# A minibinder for a bacterial 3β-hydroxysteroid dehydrogenase/Δ5→4-isomerase

The site on this bacterial 3β-hydroxysteroid dehydrogenase/Δ5→4-isomerase posed a problem of mixed chemistry. Its helices and loops presented leucine, isoleucine, valine and phenylalanine close to arginine and glutamate, so a binder had to cover a greasy surface while accommodating charges of both signs. All structures and changes in binding described here were computed, and none was measured.

Target sequence: MRVLIIGASGNVGGHTVHHALKAGHEVSAGARDPSKIEGEDPKLRRVETDVMKPDTLRAAVEGQDAVILTFGAPLTRQTILHAPTLCADGTANVIDAMKDAGVKRLIAMTAIGAGDSAGHGRFVFRRIIEPVLLGRIMEDRTRQEEIVRTSGLPEWVIVRPTELADRDTAPIRVIEDLEAEPEPETIAREDVGRFLVARVDGRDYDGRAVLITN

Starting binder sequence: HKTTKEMLEEWLKNHGLELPPKIILLLAQIVEKFEQMMNIEKATEEDVDEALSLIDQAKAAFKKDELLSDSVERGLKKVEDWAEEIRAKVRAKN

The two are predicted to dock like this:
Amino acid sequence: MRVLIIGASGNVGGHTVHHALKAGHEVSAGARDPSKIEGEDPKLRRVETDVMKPDTLRAAVEGQDAVILTFGAPLTRQTILHAPTLCADGTANVIDAMKDAGVKRLIAMTAIGAGDSAGHGRFVFRRIIEPVLLGRIMEDRTRQEEIVRTSGLPEWVIVRPTELADRDTAPIRVIEDLEAEPEPETIAREDVGRFLVARVDGRDYDGRAVLITN
Amino acid sequence: HKTTKEMLEEWLKNHGLELPPKIILLLAQIVEKFEQMMNIEKATEEDVDEALSLIDQAKAAFKKDELLSDSVERGLKKVEDWAEEIRAKVRAKN
């Protein structure tokens, strides 16, 4: 399959590129600075993408079978102070480019705390810390999910990882009942990338937002 | 067994964020106060007043360090609203 990965120079993005190549896909690895994308493989192509510059997206999306989104606003002093729109606006721009190019399949990484997963986890800790420190980021992720759900794309999956961690890979679980698992485990960044790549050919979660953890 | 402050510090590290030590301490104290108040049978209106005082102190600390955004204010308001929900439950049991 021909796969475009946007955010490929990021933490999860690099793992996603690695696993997509390992699965035998032809990979377009998209970043604002493509020179930061590591690895050598005859099926790897580096492309400039800036989700806030639609012209870069049009060129990158053309001819692709699927698009994987791995970008996001970091939790920084700036994102605490200023409302990020990167996830929502960037996703809308990618969807527009996909429709213009006839590309039908979108796999979007968001995060626990977006959409109907809000307020889960360590209940008291998250009910205080998330609205105070993550409020703007989670609002942007929630808008991103709504844009995907209402996009009109025929094929999409929203993947919500639990808290990302520097840990060894382990089996990936889909959390079906958040009330039964109030304190889910963290997830290895590599396992998120592996799960995202599996959605290129896998149809089990089409039209769903799924929460994954180790 | 981790303290609430240690949990918050680890959470911030995992998110690549540094906050001033006073803000970290105040947020941890707010979490601990609310954890105490989850036991409604033992919660008091004084506990709610103490939680609201800690929230006011956190707001001032965010402002002093130029971190008091509209988003932080809305988050702190949601926490205040939760404290008032607890007050209503405390009053109902009395």
């Amino acid at each position: 399959m021909r796969v475009l990965i946007i955010g490929a120079s990021g933490n999860v993005g690099g793992h996603t590129v690695h696993h997509a190549l390992k699965a035998g896909h032809e990979v377009s690895a998209g970043a604002r600075d493509p020179s930061k994308i590591e690895g050598e493989d005859p099926k790897l192509r580096r492309v400039e993408t800036d989700v806030m510059k639609p012209d870069t997206l049009r060129a990158a999306v053309e001819g692709q079978d699927a698009v994987i989104l791995t970008f996001g606003a970091p939790l920084t002093r700036q994102t605490i102070l200023h409302a990020p729109t990167l996830c929502a606006d960037g996703t809308a721009n990618v969807i527009d480019a996909m429709k213009d190019a006839g590309v039908k399949r979108l796999i979007a990484m968001t995060a626990i705390g977006a959409g109907d997963s809000a307020g889960h986890g360590r209940f008291v800790f998250r009910r205080i810390i998330e609205p105070v420190l993550l409020g703007r980021i989670m609002e942007d992720r929630t808008r991103q999910e709504e844009i995907v759900r209402t996009s009109g794309l025929p094929e999409w999956v929203i993947v919500r990882p639990t808290e990302l961690a520097d840990r060894d890979t382990a089996p990936i679980r889909v959390i079906e009942d958040l009330e039964a698992e109030p304190e889910p485990e963290t997830i290895a960044r590599e396992d998120v990338g592996r799960f995202l790549v599996a959605r290129v050919d896998g149809r089990d979660y089409d039209g769903r937002a799924v929460l994954i953890t180790n | 067994h981790k303290t609430t402050k240690e949990m918050l510090e680890e959470w911030l590290k995992n998110h690549g964020l540094e906050l001033p030590p006073k803000i970290i301490l105040l947020l941890a104290q707010i979490v601990e106060k609310f954890e105490q108040m989850m036991n409604i049978e033992k919660a008091t209106e004084e506990d709610v007043d103490e939680a609201l005082s800690l929230i006011d102190q956190a707001k001032a600390a965010f402002k002093k360090d130029e971190l008091l955004s509209d988003s932080v204010e809305r988050g702190l308001k949601k926490v205040e609203d939760w404290a008032e929900e607890i007050r209503a439950k405390v009053r109902a049991k009395n």

The starting binder had 94 residues and four helices. In the model, helix 1 lay against target Leu75, Phe125 and Ile129, and helix 2 against target Val124, Phe125, Ile128 and Ile129. Helix 3 and the following loop reached target Val132, Leu133, Arg77 and Leu81, while helix 4 ran past target Arg127, Ile128, Val132 and Arg136. A script chose the substitutions, all in the binder. Each mutant was built on and compared with the working design, meaning the best one up to that point.

Mutant 1. Glu32→Ala changed a helix 2 residue that had no lasting contact with the target. The predicted binding outcome, with the starting design as the point of comparison, was a wash. Ala32 made no lasting contact either. Alanine suits a helix, and the missing carboxylate apparently had no role at the interface. The substitution was not kept.

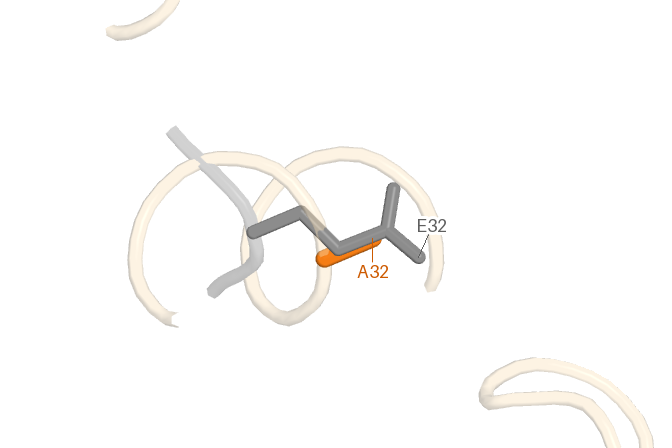
Glu32→Ala, with the old side chain in gray and the new one in orange; target residues, blue in these close-ups, were too distant to draw here. Throughout, dashed lines are the polar contacts of just the one model drawn; only those that persist from model to model count as bonds in the text.

Mutant 2. Trp11→Ile replaced a large helix 1 ring that rested against target Leu75, Phe125, Ile129, Leu133 and Leu134. The bottom line was that predicted binding was essentially unaffected. Ile11 retained only target Phe125, but binder Thr4 now reached that residue too, and binder Leu27 met target Leu133. Those additions may have offset the lost packing. Trp11 stayed in the working design.

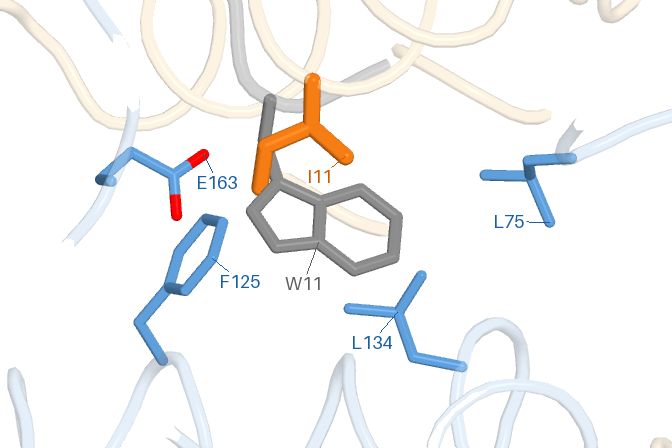
Trp11→Ile, with the old binder laid onto the new pose, beside target Leu75, Phe125, Leu134 and Glu163.

Mutant 3. Asn14→His altered a helix 1 residue that only grazed target Glu163 and Arg189. Once it was introduced, the modelled interaction persisted much as before. His14 formed a hydrogen bond to target Arg189. At the edge of an interface, such a bond competes with water, which may explain the lack of benefit. Asn14 was retained.

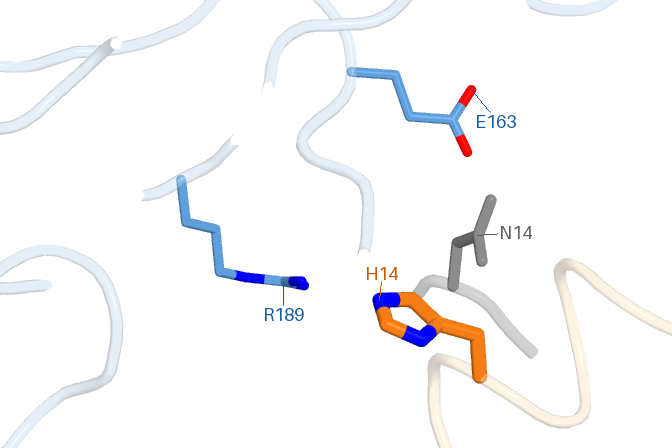
Asn14→His with target Glu163 and Arg189.

Mutant 4. Gly16→Lys added a long, charged side chain to the loop after helix 1, where glycine had brushed target Leu75. Against the working design, the computed binding outcome was a draw. Lys16 only skimmed target Asn11 and Leu75 and formed no salt bridge, so it probably remained mostly in solvent. It was not carried forward.

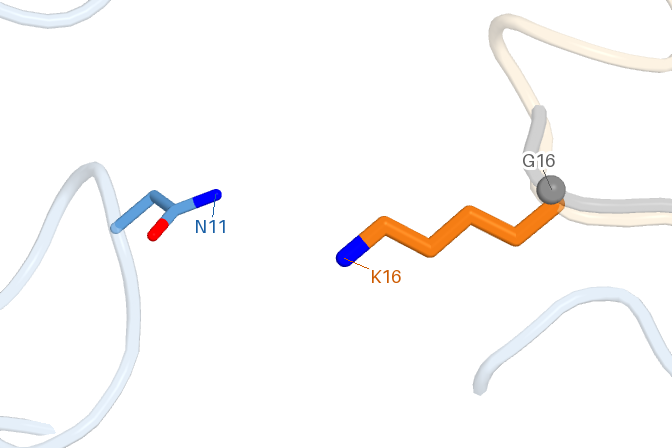
Gly16→Lys with target Asn11.

Mutant 5. Val31→Arg, Ser69→Phe and Trp82→Phe were made together. Val31, in helix 2, had packed against target Phe125, Ile128 and Ile129. Ser69, in a loop, had hydrogen-bonded to the backbone of target Ile80 and touched target Leu81. Trp82, in helix 4, had covered target Phe123, Val124, Arg127 and Ile128. The net result was poorer predicted binding. The mutant could not be placed reliably on the target, so its contacts were unknown. A charge forced among hydrophobic residues, a lost hydroxyl and a smaller ring were all plausible causes, but their effects could not be separated. None was kept.

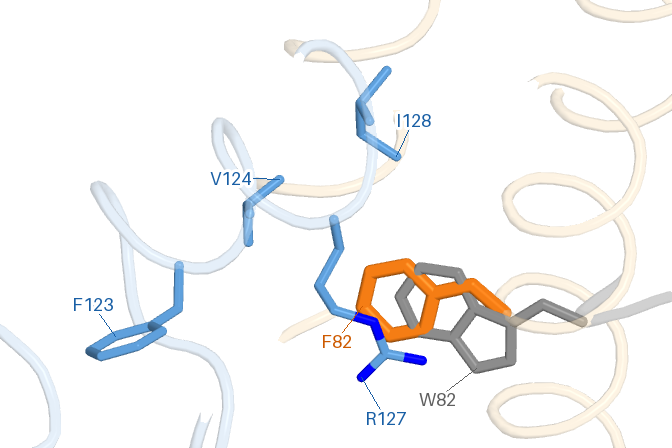
Trp82→Phe with target Phe123, Val124, Arg127 and Ile128.

Mutant 6. Glu6→Gln neutralized a helix 1 side chain that made no persistent contact with the target. With the amide in place, the predicted interaction held about steady. Gln6 also stayed clear of the target, suggesting that this charge mattered little to the interface. The working design kept Glu6.

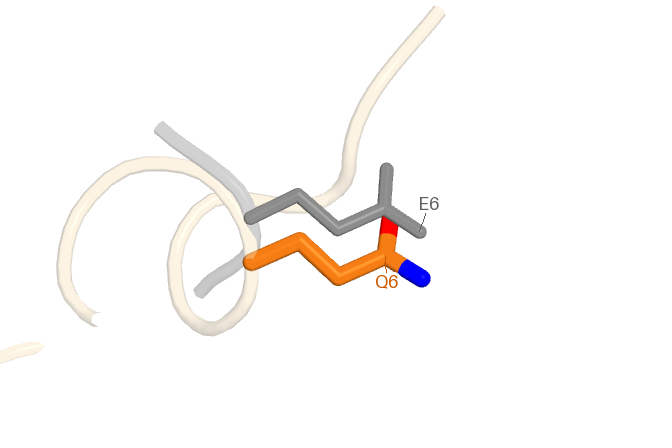
Glu6→Gln, with no target residue near enough to draw.

Mutant 7. Ile30→Thr, Glu66→Gly and Lys77→Gly were combined. Ile30, in helix 2, had leaned on target Ile128, and Glu66, in the loop after helix 3, had grazed target Arg77 and Leu81. Binder Lys77, in helix 4, had no regular partner. Relative to the working design, the expected binding outcome was a wash. Thr30 still met target Ile128, Gly66 brushed only target Leu81, and Gly77 stayed out of contact. Threonine shares isoleucine's branched shape, which probably preserved the packing, although opposing effects within the set could have cancelled. The set was dropped.

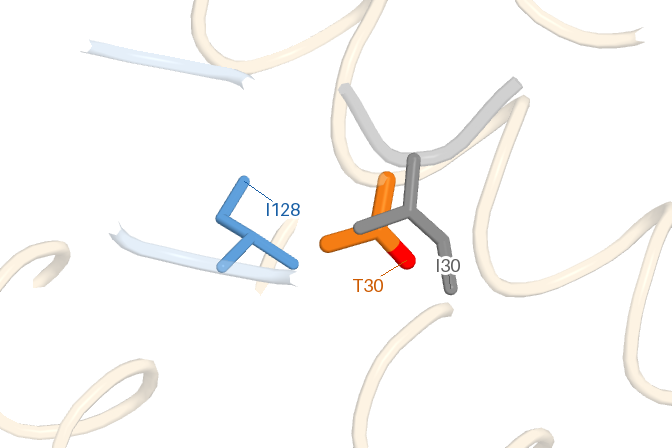
Ile30→Thr with target Ile128.

Mutant 8. Gly75→Asn put a side chain on helix 4 where glycine had made only glancing contact with target Pro131 and Val132. The upshot was improved predicted binding. Asn75 packed against both residues and hydrogen-bonded to the backbone of target Pro131, while the salt bridge between binder Glu85 and target Arg127 disappeared. The amide seemed to fill a gap and satisfy a backbone carbonyl, and replacing glycine may also have steadied the helix. This mutant became the working design.

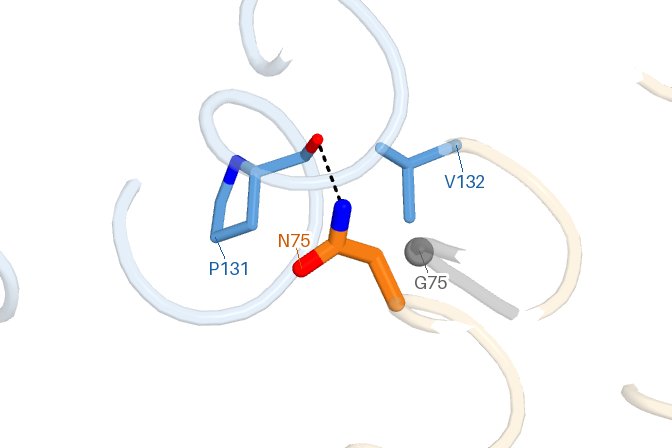
Gly75→Asn with target Pro131 and Val132.

Mutant 9. Gly16→Trp, Asn75→Ile and Leu76→His came as a set. Gly16 had lain at the fringe of target Leu75. In helix 4, Asn75 had bonded to the backbone of target Pro131 and packed against it and target Val132, which Leu76 also touched. Once these were introduced, the predicted interaction weakened sharply, and no trustworthy pose emerged. Isoleucine could not supply the side-chain hydrogen bond, histidine brought polarity to a hydrophobic contact, and tryptophan added bulk to a loop. Any of these could have contributed, and all were discarded.

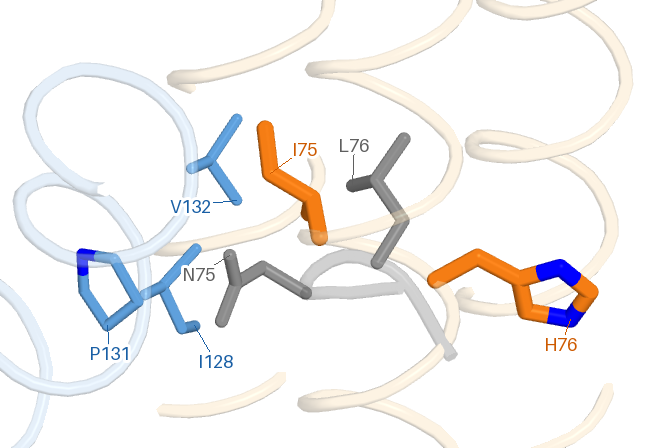
Asn75→Ile and Leu76→His, with the mutant laid onto the earlier design's pose, beside target Ile128, Pro131 and Val132.

Mutant 10. Glu35→Asn shortened and neutralized a helix 2 residue that lay against target Val124. Compared with the working design, the computed binding outcome was a gain. Asn35 kept that contact, and binder Val31 now reached target Val124 as well. A neutral amide probably cost less than a carboxylate to hold beside valine, and its shorter reach may have let the helix settle closer. Asn35 was carried forward.

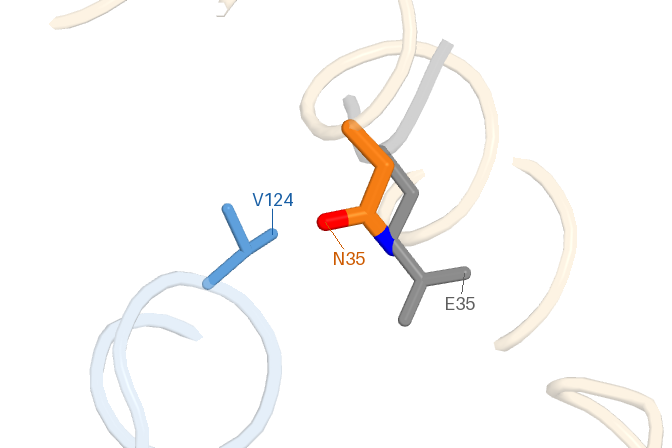
Glu35→Asn with target Val124.

Mutant 11. Leu12→Ala trimmed a helix 1 residue that had just reached target Leu133. On balance, predicted binding was unaffected. Ala12 had no consistent contact with the target, which suggested that the leucine's light touch had been worth little. The working design retained Leu12.

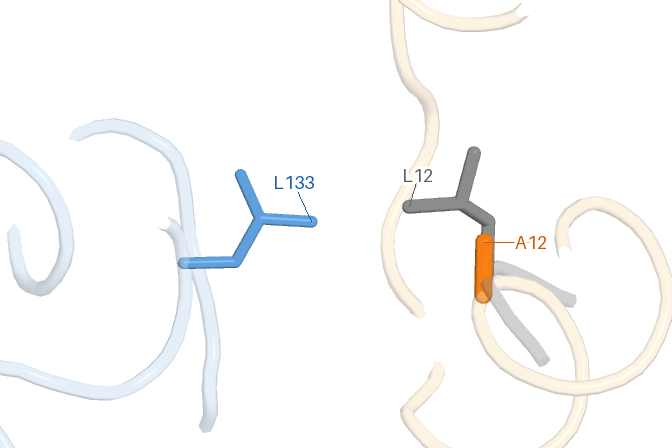
Leu12→Ala with target Leu133.

Mutant 12. Thr4→Pro, His15→Arg and Phe34→His were introduced together. In helix 1, Thr4 had no stable contact and His15 rested on target Leu75. In helix 2, Phe34 packed against target Val124 and Ile128. With these substitutions, the modelled interaction strengthened. Arg15 kept target Leu75 and added a salt bridge to target Glu163, Pro4 grazed target Phe125, and His34 held only target Ile128. Binder Leu17 lost target Ile80, and binder Val31 lost target Val124. Arginine can lay its hydrocarbon stem on a leucine while its tip pairs with an acid, making it a plausible contributor, but no substitution was tested alone. All three entered the working design.

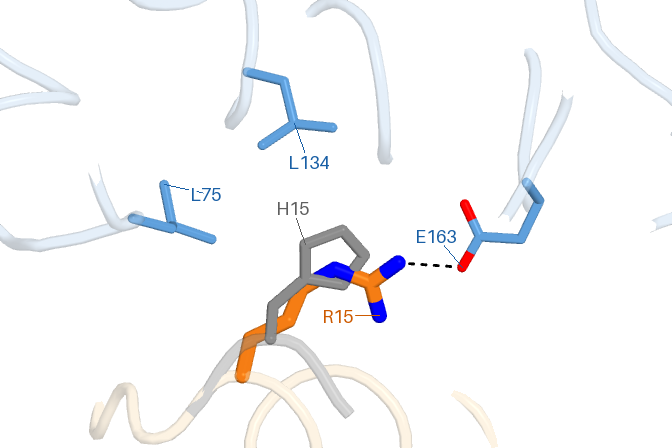
His15→Arg with target Leu75, Leu134 and Glu163.

Mutant 13. Ser71→Trp enlarged a small helix 4 residue that sat against target Arg136. The predicted binding outcome, set against the working design, was a large loss. Trp71 packed against target Gly135, Arg136 and Glu139 and hydrogen-bonded to the backbone of target Pro131. Binder Ser69, however, lost both its bond to the backbone of target Ile80 and its contact with target Leu81. Binder Arg74 also moved away from the like charge of target Arg136. The ring appeared to have displaced this end of the binder, at a cost that neither its new contacts nor the eased repulsion repaid. Ser71 was kept.

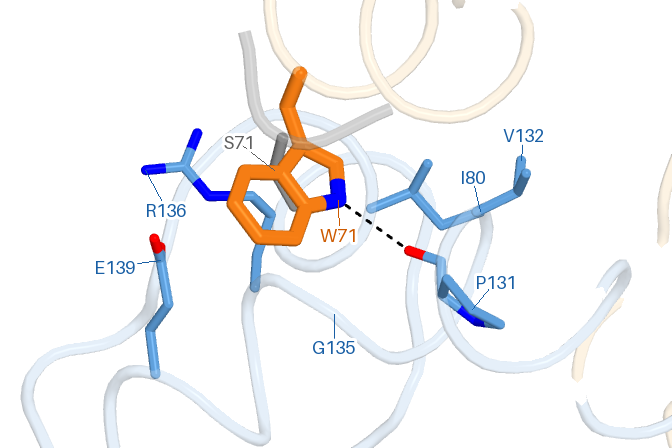
Ser71→Trp with target Ile80, Pro131, Val132, Gly135, Arg136 and Glu139.

Mutant 14. Leu12→Tyr placed an aromatic ring at the helix 1 position that lightly touched target Leu133. The bottom line was poorer computed binding. Tyr12 found no lasting partner on the target, though binder Trp11 gained a contact with target Glu130. The contacts did not explain the result. Since alanine had been tolerated, the ring's bulk was a likelier cause than the absence of leucine. Tyr12 was not adopted.

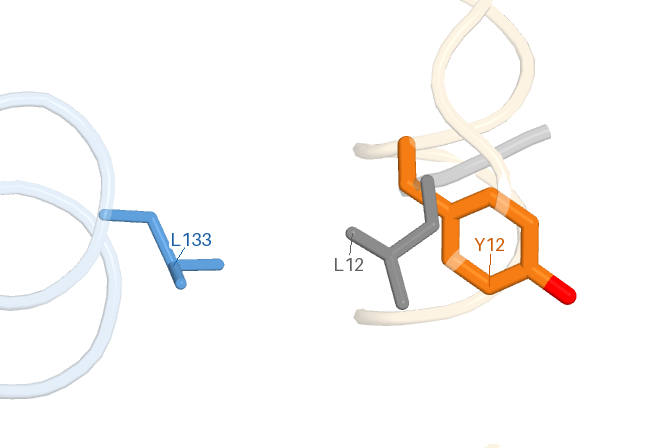
Leu12→Tyr with target Leu133.

Mutant 15. Leu27→Phe, Val31→Leu and Asn35→Met all fell in helix 2. Leu27 had packed against target Ile129 and Leu133, Val31 against target Phe125, Ile128 and Ile129, and Asn35 against target Val124. Once they were introduced, the predicted interaction weakened. Each position kept its partners, while Phe27 added target Val132, Leu31 added target Val124, and Met35 added target Gly121. Binder Trp11, Val72 and Trp82 also picked up target Glu130, Val132 and Phe123, respectively. The larger side chains may have crowded an already filled surface, although none could be blamed individually. The set was dropped.

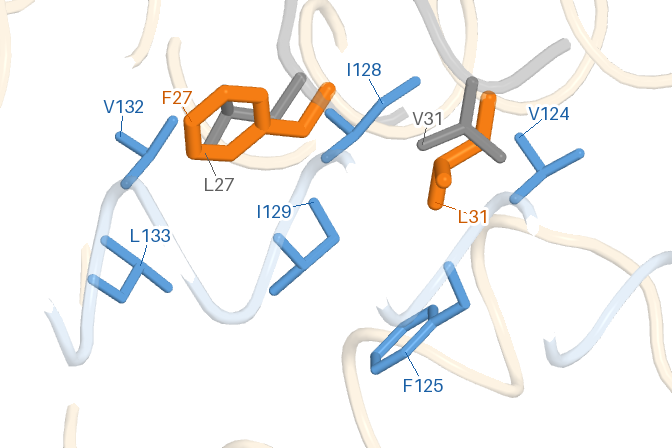
Val31→Leu and Leu27→Phe with target Val124, Phe125, Ile128, Ile129, Val132 and Leu133.

Mutant 16. Glu66→Gly, this time alone, removed a loop side chain that only skimmed target Leu81. With the working design as the reference, the expected binding outcome was a loss. Gly66 still grazed target Leu81 and binder Leu67 began to pack against it, so the contacts offered no explanation. Glycine may have loosened the loop. If so, the cost had been masked or absent in mutant 7, which had other substitutions and an earlier background. Glu66 was retained.

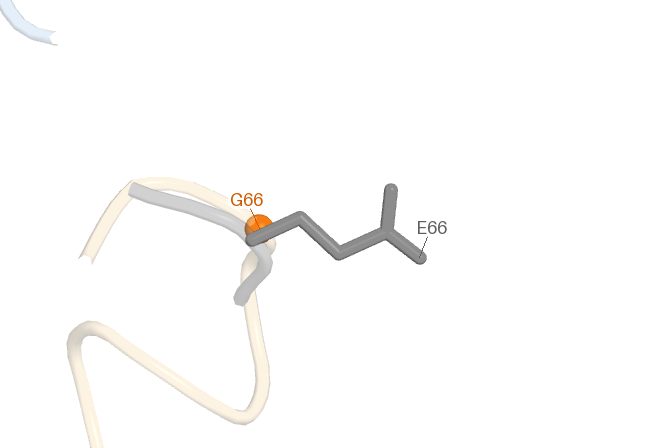
Glu66→Gly, with no target residue within drawing range.

The best design overall was mutant 12, which differed from the start by Thr4→Pro, His15→Arg, Phe34→His, Glu35→Asn and Gly75→Asn. Its interface was modelled with confidence, and its predicted binding was far better than that of the starting design.

Final binder sequence: HKTPKEMLEEWLKNRGLELPPKIILLLAQIVEKHNQMMNIEKATEEDVDEALSLIDQAKAAFKKDELLSDSVERNLKKVEDWAEEIRAKVRAKN

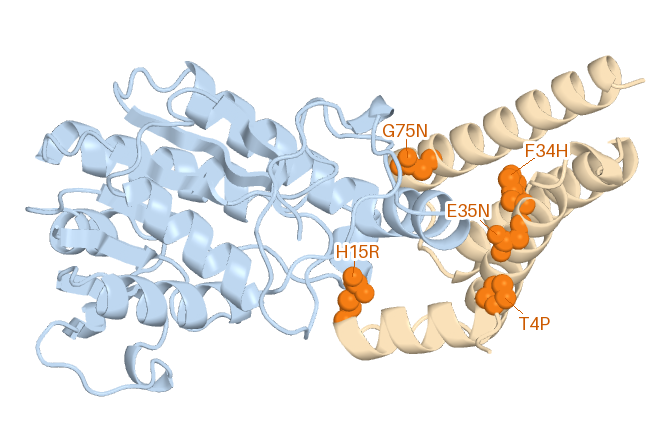
The final complex, with the target in pale blue, the binder in pale orange and the side chains that differ from the start as orange spheres.

The predictions favored a hydrophobic center bordered by well-placed polar groups. Binder Met7, Leu8, Trp11, Leu27, Val31, Phe62, Leu76, Val79 and Trp82 carried much of the packing over target Phe125, Ile128, Ile129, Val132 and Leu133. Nonpolar side chains of about the existing size suited these positions, although isoleucine was tolerated at 11. The clearest single gains came from small neutral amides, with binder Asn75 bonding to the backbone of target Pro131 and binder Asn35 lying beside target Val124. Binder Arg15, bridging target Leu75 and Glu163, belonged to a favorable set with Pro4 and His34. A small residue at binder position 71 was preferred, apparently because it let binder Ser69 reach the backbone of target Ile80.

The predictions argued against large aromatic rings at binder positions 12 and 71, enlarging 27, 31 and 35 together, and glycine at 66 in the final background. More tentatively, they disfavored charged or polar groups at binder positions 31 and 76, which were tried only in combinations. The substitutions at binder positions 6, 14 and 32, and lysine at 16, made little difference. Extra contacts alone were a poor guide to predicted binding, which seemed to depend more on whether a side chain fitted without disturbing its neighbors.